Researcher: The target is bacterial thioredoxin.

Target sequence: MSNAIKVTKSTFENEVLTQAQLTIVKFGAEWCGPCKKLDPIIDEIVKDNGDVKVCYVDIDHDGELAAEYGILSVPSTLFFKQGKVMSSIIGLVPKAKLQTAIDQYK

Starting nanobody, numbered sequentially along the chain: QVQLVESGGGLVQAGGSLRLSCAASGSTSSIYAMGWYRQAPGKQRDFLAVITRDGSTYYADSVKGRFTISRDNAKNTAYLQMNSLKVEDTAVYYCAAYVGDDYYEAYWGQGTQVTVSS

Predicted structure:
Amino acid sequence: MSNAIKVTKSTFENEVLTQAQLTIVKFGAEWCGPCKKLDPIIDEIVKDNGDVKVCYVDIDHDGELAAEYGILSVPSTLFFKQGKVMSSIIGLVPKAKLQTAIDQYK
Amino acid sequence: QVQLVESGGGLVQAGGSLRLSCAASGSTSSIYAMGWYRQAPGKQRDFLAVITRDGSTYYADSVKGRFTISRDNAKNTAYLQMNSLKVEDTAVYYCAAYVGDDYYEAYWGQGTQVTVSS
């Protein structure tokens, strides 16, 4: 993801769990076509929602995080607020579905 | 919906080779990618390689040049050729299959032990 902050197990607490603002974490893989198609949609979301942070986790290189959050499929998009998972969305989805989740939890 | 069975593990001396196989059954027409991972005792699972349906391959840097992933789509089987094995390659090796189109769900085999002796 071009505008997302890549996070690993060692940086996850600082980049995600300690953030008060709504933080979106996309779990994906380098080989995952739907993950790549989701990237420009998330870029639009970031542009349209200035106080939302976006992070990315590669499930192949950081499988411990994927296991901790029960990630069984890619892409999976988790919505964090104040260190807690508020919602998740599985798969490639339209911008409107992401925006609805943002509006609910921001 | 997809079951995976790994085979080909065993005991091998350092410098040797092994070929692992992962046979998929069930709803195999929807498998987009197959991959190999390993887990040594007390360590997290490590990514090794993935091959997509169209034959594109992706490797962890630690195994590039020594390990080769391939697949036989007619048999729904992925292979991992492991050459120049080292003691540090000792682990349980797991096969994964990624199924779907708008998102991929991962299915895992039960693993096969590879032990590399010096």
């Amino acid at each position: 993801m071009s505008n997302a902050i890549k996070v690993t197990k060692s940086t996850f607490e600082n980049e995600v769990l300690t953030q008060a603002q709504l933080t979106i974490v996309k779990f994906g893989a380098e080989w995952c076509g739907p993950c790549k198609k989701l990237d420009p949609i998330i870029d639009e979301i970031v542009k349209d929602n200035g106080d939302v942070k976006v992070c990315y986790v590669d499930i192949d290189h950081d499988g411990e995080l994927a296991a901790e959050y029960g990630i069984l499929s890619v892409p999976s998009t988790l919505f964090f607020k104040q260190g807690k998972v508020m919602s998740s969305i599985i798969g490639l989805v339209p911008k409107a579905k992401l925006q609805t989740a943002i509006d609910q939890y921001k | 919906q997809v079951q995976l069975v790994e085979s080909g593990g065993g005991l091998v001396q350092a410098g040797g080779s092994l070929r692992l196989s992962c046979a998929a059954s069930g709803s195999t027409s929807s498998i987009y990618a197959m991959g190999w991972y390993r887990q040594a005792p007390g360590k997290q699972r490590d990514f090794l390689a993935v091959i997509t349906r169209d034959g594109s391959t992706y490797y962890a840097d630690s195994v590039k040049g020594r390990f080769t992933i391939s697949r036989d789509n007619a048999k729904n089987t992925a292979y991992l050729q492991m050459n120049s094995l080292k003691v540090e390659d000792t682990a349980v090796y797991y096969c994964a299959a990624y199924v779907g189109d708008d998102y991929y769900e991962a299915y895992w085999g039960q693993g096969t032990q590879v032990t590399v002796s010096s």

Everything said here about structures and binding is computed rather than measured.

For the first trial, does Y104W make the binder stick better?

Modeller: No, predicted binding is worse. In CDR3, Y104 lies against the target's W31, C32, P34 and V74 and forms a backbone hydrogen bond with V74. Tryptophan keeps that bond but trades the packing on V74 for G33, suggesting that the larger ring fits less well. The starting design remains the current lead.

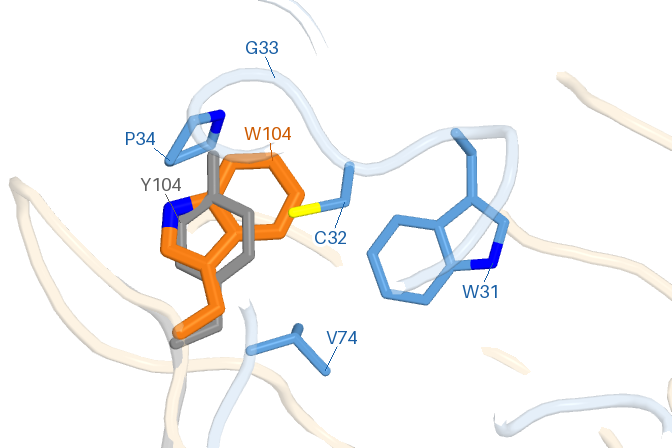
Y104W beside target W31, C32, G33, P34 and V74, with the old side chain gray, the new one orange and target residues blue. Throughout, dashed lines are the polar contacts of just the one model drawn; the description keeps to bonds found in a majority of the models.

Researcher: Suppose T52R+Y58D were introduced. What would happen to binding?

Modeller: It would probably weaken sharply, and no reliable pose emerges. In CDR2, T52 only grazes the target's W31, while Y58 rests on its E30 and W31. Aspartate removes that ring and puts a negative charge near E30, and arginine may crowd the site. Either could be responsible.

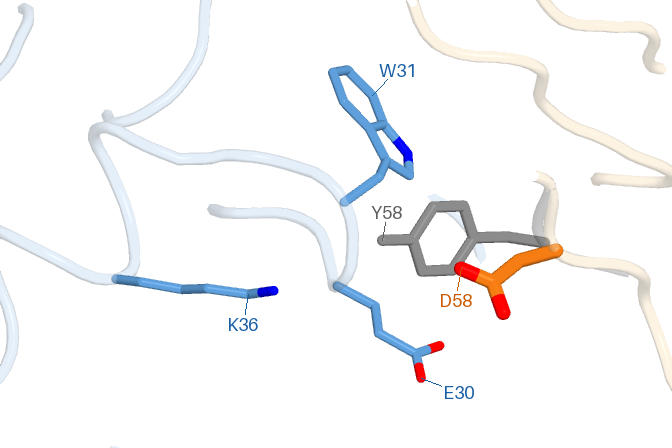
Y58D near target E30, W31 and K36, with the variant laid onto the earlier pose.

Researcher: In what direction, if any, would Y98D+D102E move binding?

Modeller: Steeply downward in the prediction, with no dependable placement of the binder. In CDR3, Y98 packs against the target's W31, and D102 makes a backbone hydrogen bond to the target's L92. Glutamate could in principle keep that bond, so replacing an aromatic neighbour of W31 with a charge is the likelier cost, though the swaps are not separated.

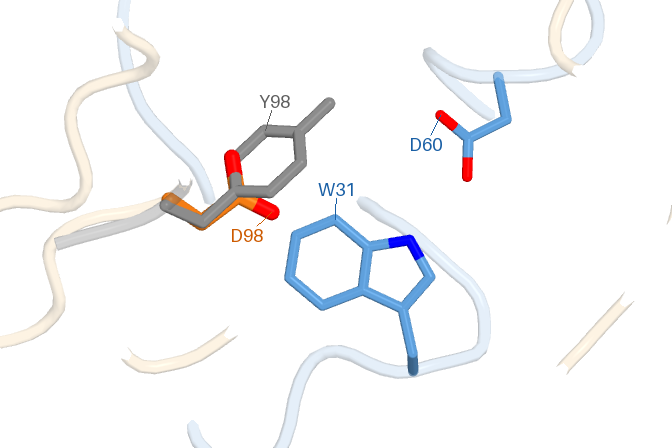
Y98D near target W31 and D60, with the variant overlaid on the earlier pose.

Researcher: Does the V50Y variant still hold onto the target as well?

Modeller: No, it is predicted to hold far less well, and its position becomes uncertain. V50 in CDR2 sets a compact, nonpolar side chain against the target's W31. A tyrosine ring probably takes up space that W31 needs.

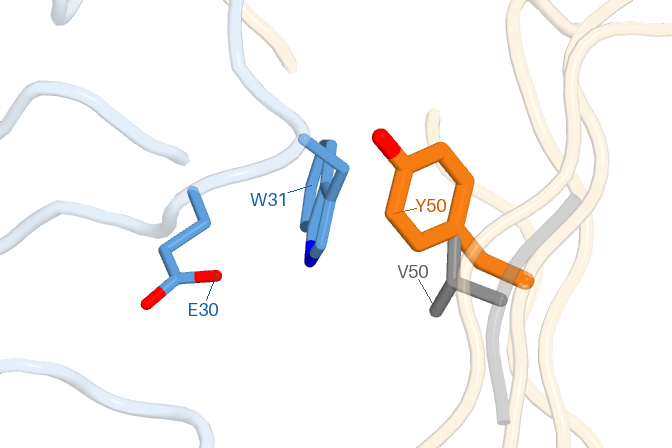
V50Y beside target E30 and W31.

Researcher: Does T52Y+D102G give a tighter binder?

Modeller: No, modelled binding is much worse, with no settled pose. Tyrosine adds bulk where the binder's T52 just brushes the target's W31. Glycine may loosen the stretch of CDR3 that bonds to the backbone of the target's L92. The blame could lie with either.

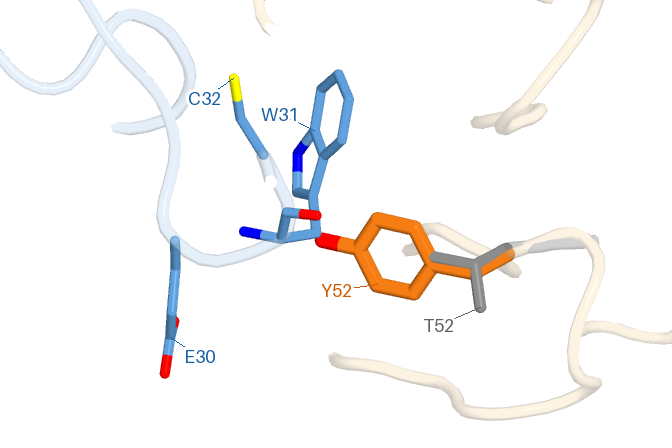
T52Y near target E30, W31 and C32, with the variant superposed on the earlier pose.

Researcher: What would happen with Y58H+Y98R?

Modeller: Binding would probably weaken, and the binder adopts a different pose. Both tyrosines originally touch the target's W31, with Y58 also reaching E30. Now H58 lies against the target's A67 and E68, and R98 against its L72. Removing two rings from around W31 may leave too little to anchor the original arrangement.

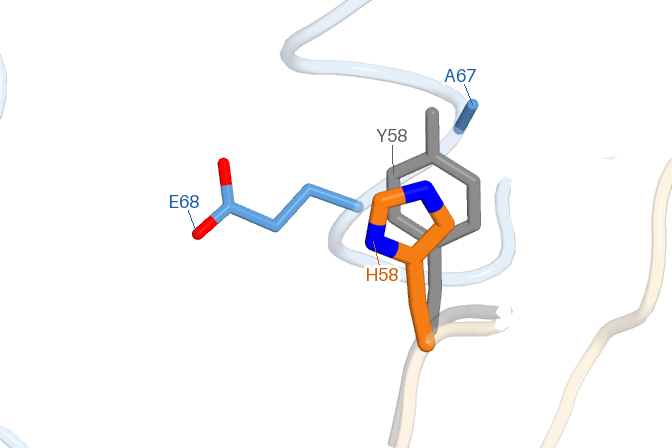
Y58H near target A67 and E68, with the old binder laid onto the new pose.

Researcher: Which way would Y58A+Y104K move binding?

Modeller: Far downward, by prediction, and no convincing complex forms. Alanine strips away the ring that covers the target's E30 and W31. Lysine brings a flexible, charged chain to the largely nonpolar patch of target W31, C32, P34 and V74. Both plausibly hurt.

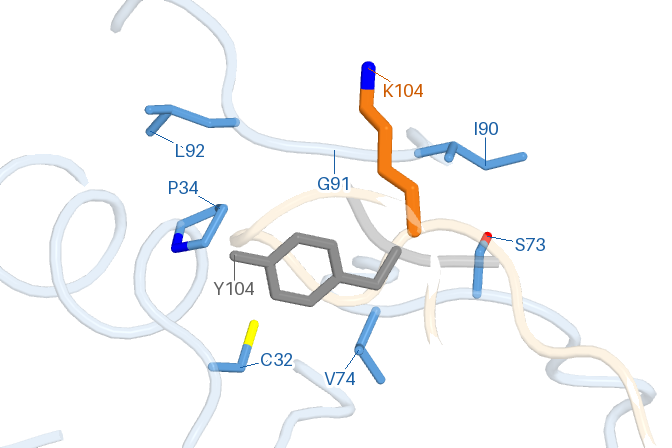
Y104K near target C32, P34, S73, V74 and L92, with the variant laid onto the earlier pose.

Researcher: Does Y98T+Y103T hold on as well as the current lead?

Modeller: No, its expected grip is much weaker, without a trustworthy pose. In CDR3, Y98 meets the target's W31, while Y103 spreads over its S73, I90 and G91. Threonine keeps a hydroxyl but is probably too short to replace either ring, although their separate costs are unknown.

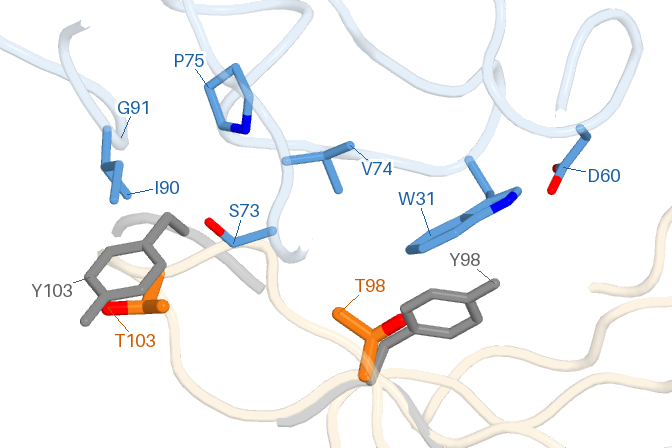
Y98T+Y103T near target W31, S73, I90 and G91, with the variant overlaid on the earlier pose.

Researcher: Does Y58N+D101R improve the attachment?

Modeller: No, it lowers predicted binding. N58 hydrogen-bonds to the target's E30 but gives up the tyrosine's packing on E30 and W31. Position 101 in CDR3 only skims the target's P34 with either side chain, yet neighbouring D102 loses its backbone bond to the target's L92. The new polar contact apparently does not make up for those losses.

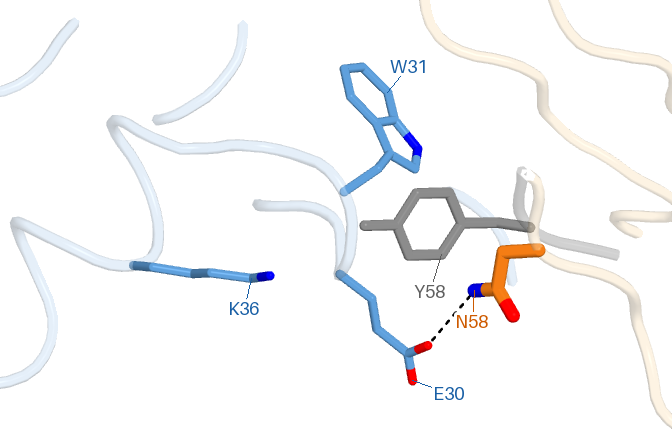
Y58N beside target E30, W31 and K36.

Researcher: Suppose the binder carried S30G+E105R. What then?

Modeller: Binding would likely improve, and this becomes the current lead. The contacts do not explain why. Position 30 in CDR1 has no lasting contact before or after, and position 105 in CDR3 stays at the fringe of the target's L72 and S73. Altered loop flexibility or charge might help, but neither swap can take the credit alone.

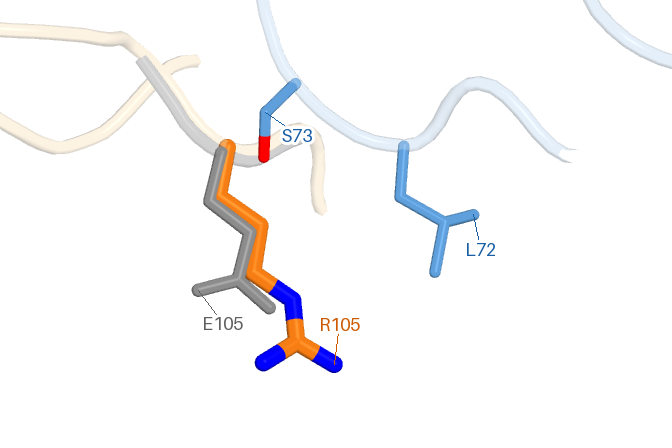
E105R beside target L72 and S73.

Researcher: With those carried forward, where would Y58H+Y104F take binding?

Modeller: Downward, the prediction says. F104 retains all the tyrosine's contacts, including the backbone bond to the target's V74. H58 still touches the target's W31 but no longer packs on E30. That points toward position 58, although the missing hydroxyl at 104 could also matter.

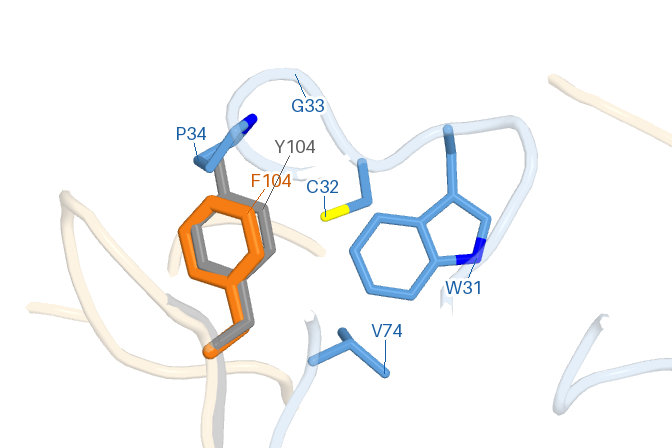
Y104F beside target W31, C32, G33, P34 and V74.

Researcher: Does the V50W variant keep its hold?

Modeller: No, its modelled hold is far poorer, and the pose is unresolved. As with tyrosine here, a large aromatic replaces the valine touching the target's W31. Together the two trials suggest that this CDR2 position has little room to spare.

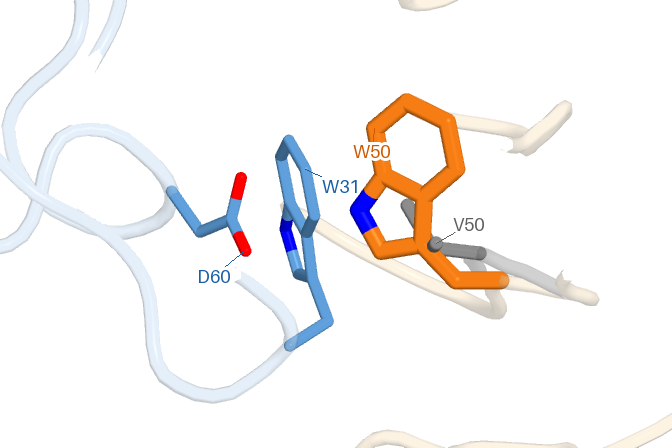
V50W beside target W31 and D60.

Researcher: Does Y32L+Y98F make it stick better?

Modeller: No, predicted binding is much worse. In the current lead, Y32 in CDR1 packs against the target's W31, and leucine loses that contact. F98 still reaches W31. Elsewhere, framework Y37 stops packing on the target's D60, and the binder's Y104 on the target's V74. The lost ring at 32 or the lost hydroxyl at 98 may unsettle the wider fit.

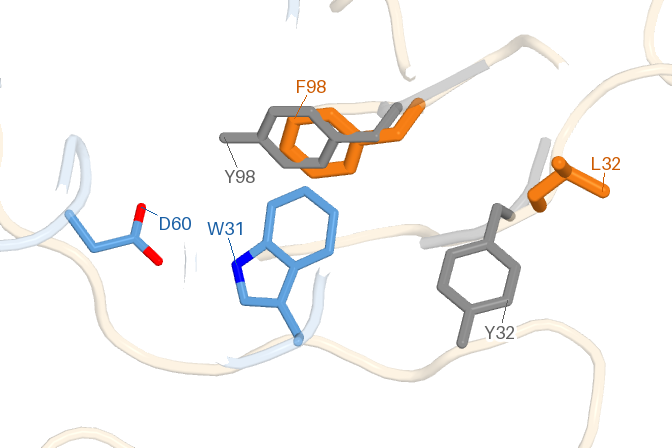
Y32L+Y98F near target W31 and D60.

Researcher: If T52N+Y103F were introduced, how would binding respond?

Modeller: It would probably weaken. N52 turns a glancing contact into a hydrogen bond with the backbone of the target's W31, and F103 still covers the target's S73, I90 and G91. However, A106 in CDR3 loses its backbone bond to the target's L72. That may outweigh the gain, but which swap causes it is unclear.

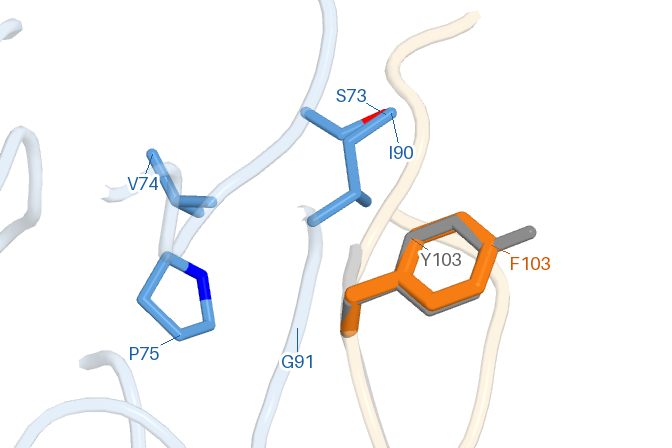
Y103F beside target S73, V74, P75, I90 and G91.

Researcher: In what direction would Y32W+Y104K shift binding?

Modeller: Sharply downward in the model, leaving no credible pose. Tryptophan enlarges the CDR1 ring touching the target's W31, and lysine again replaces the ring lying over the target's W31, C32, P34 and V74. Both variants containing K104 fare very poorly, consistent with that patch disfavouring charge, but each carries a second swap.

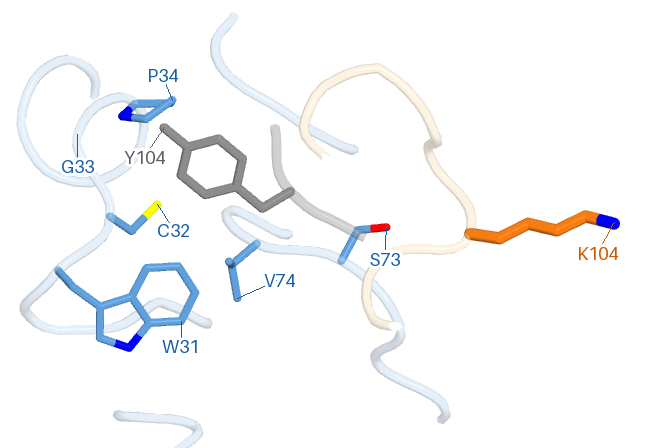
Y104K near target W31, C32, P34 and V74, with the variant superposed on the earlier pose.

Researcher: Does the I31L variant hold on as well as before?

Modeller: Yes, and it is predicted to hold even better, so it becomes the current lead. Neither side chain at this CDR1 position makes steady contact with the target. Elsewhere, the binder's R105 now packs on the target's L72, while its Y37 stops packing on the target's D60. The benefit is presumably indirect, perhaps through how the loops settle.

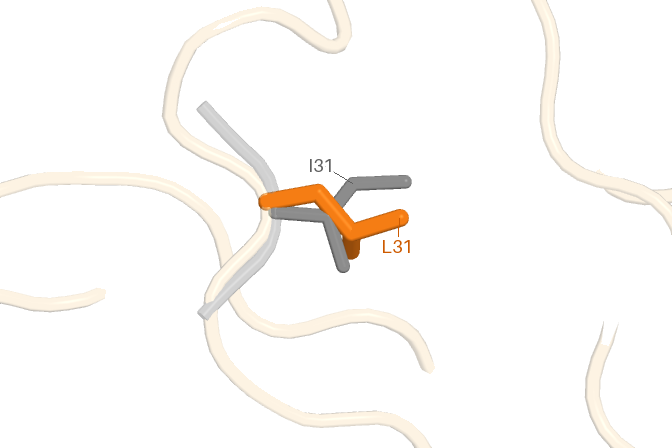
I31L, with no target residue close enough to be drawn.

Researcher: Which design comes out best overall?

Modeller: The one carrying S30G+I31L+E105R. Its predicted binding is far better than the starting design's, and its interface is modelled with confidence.

Final sequence: QVQLVESGGGLVQAGGSLRLSCAASGSTSGLYAMGWYRQAPGKQRDFLAVITRDGSTYYADSVKGRFTISRDNAKNTAYLQMNSLKVEDTAVYYCAAYVGDDYYRAYWGQGTQVTVSS

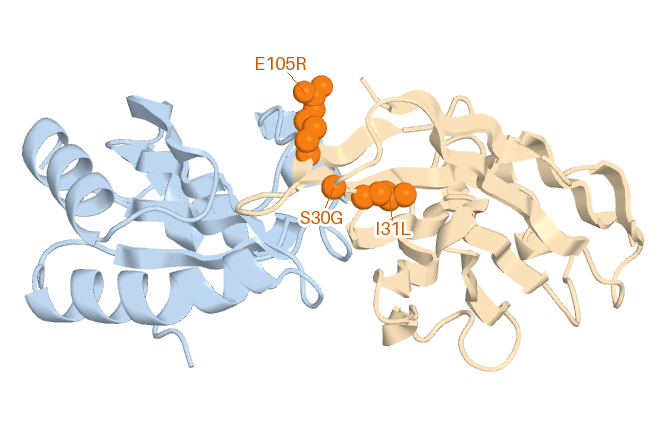
The final complex, with the target pale blue, the binder pale orange and the side chains that differ from the start shown as orange spheres.

Researcher: What does this target want from a binder?

Modeller: The predictions favour enclosing the target's W31 with aromatic rings at binder positions 32, 58, 98 and 104, alongside small nonpolar residues at 33 and 50. Tyrosine is the best-supported choice for those rings, and for position 103 over the target's S73, I90 and G91, though much of that evidence comes from paired swaps.

They also favour a CDR3 shape that preserves three backbone hydrogen bonds, from binder D102, Y104 and A106 to target L92, V74 and L72 respectively. The framework contributes too: in the final model, Y37 hydrogen-bonds to the target's D60, F47 rests against that same residue, and Q44 bonds to the target's E64.

The things to avoid are large aromatics at binder position 50, tryptophan at 104, and probably short or charged replacements for the interface tyrosines. A new hydrogen bond is no guarantee when existing contacts are lost with it. The predicted gains come from the periphery, with leucine at 31 and the pairing of glycine at 30 with arginine at 105, while the core around the target's W31 stays intact.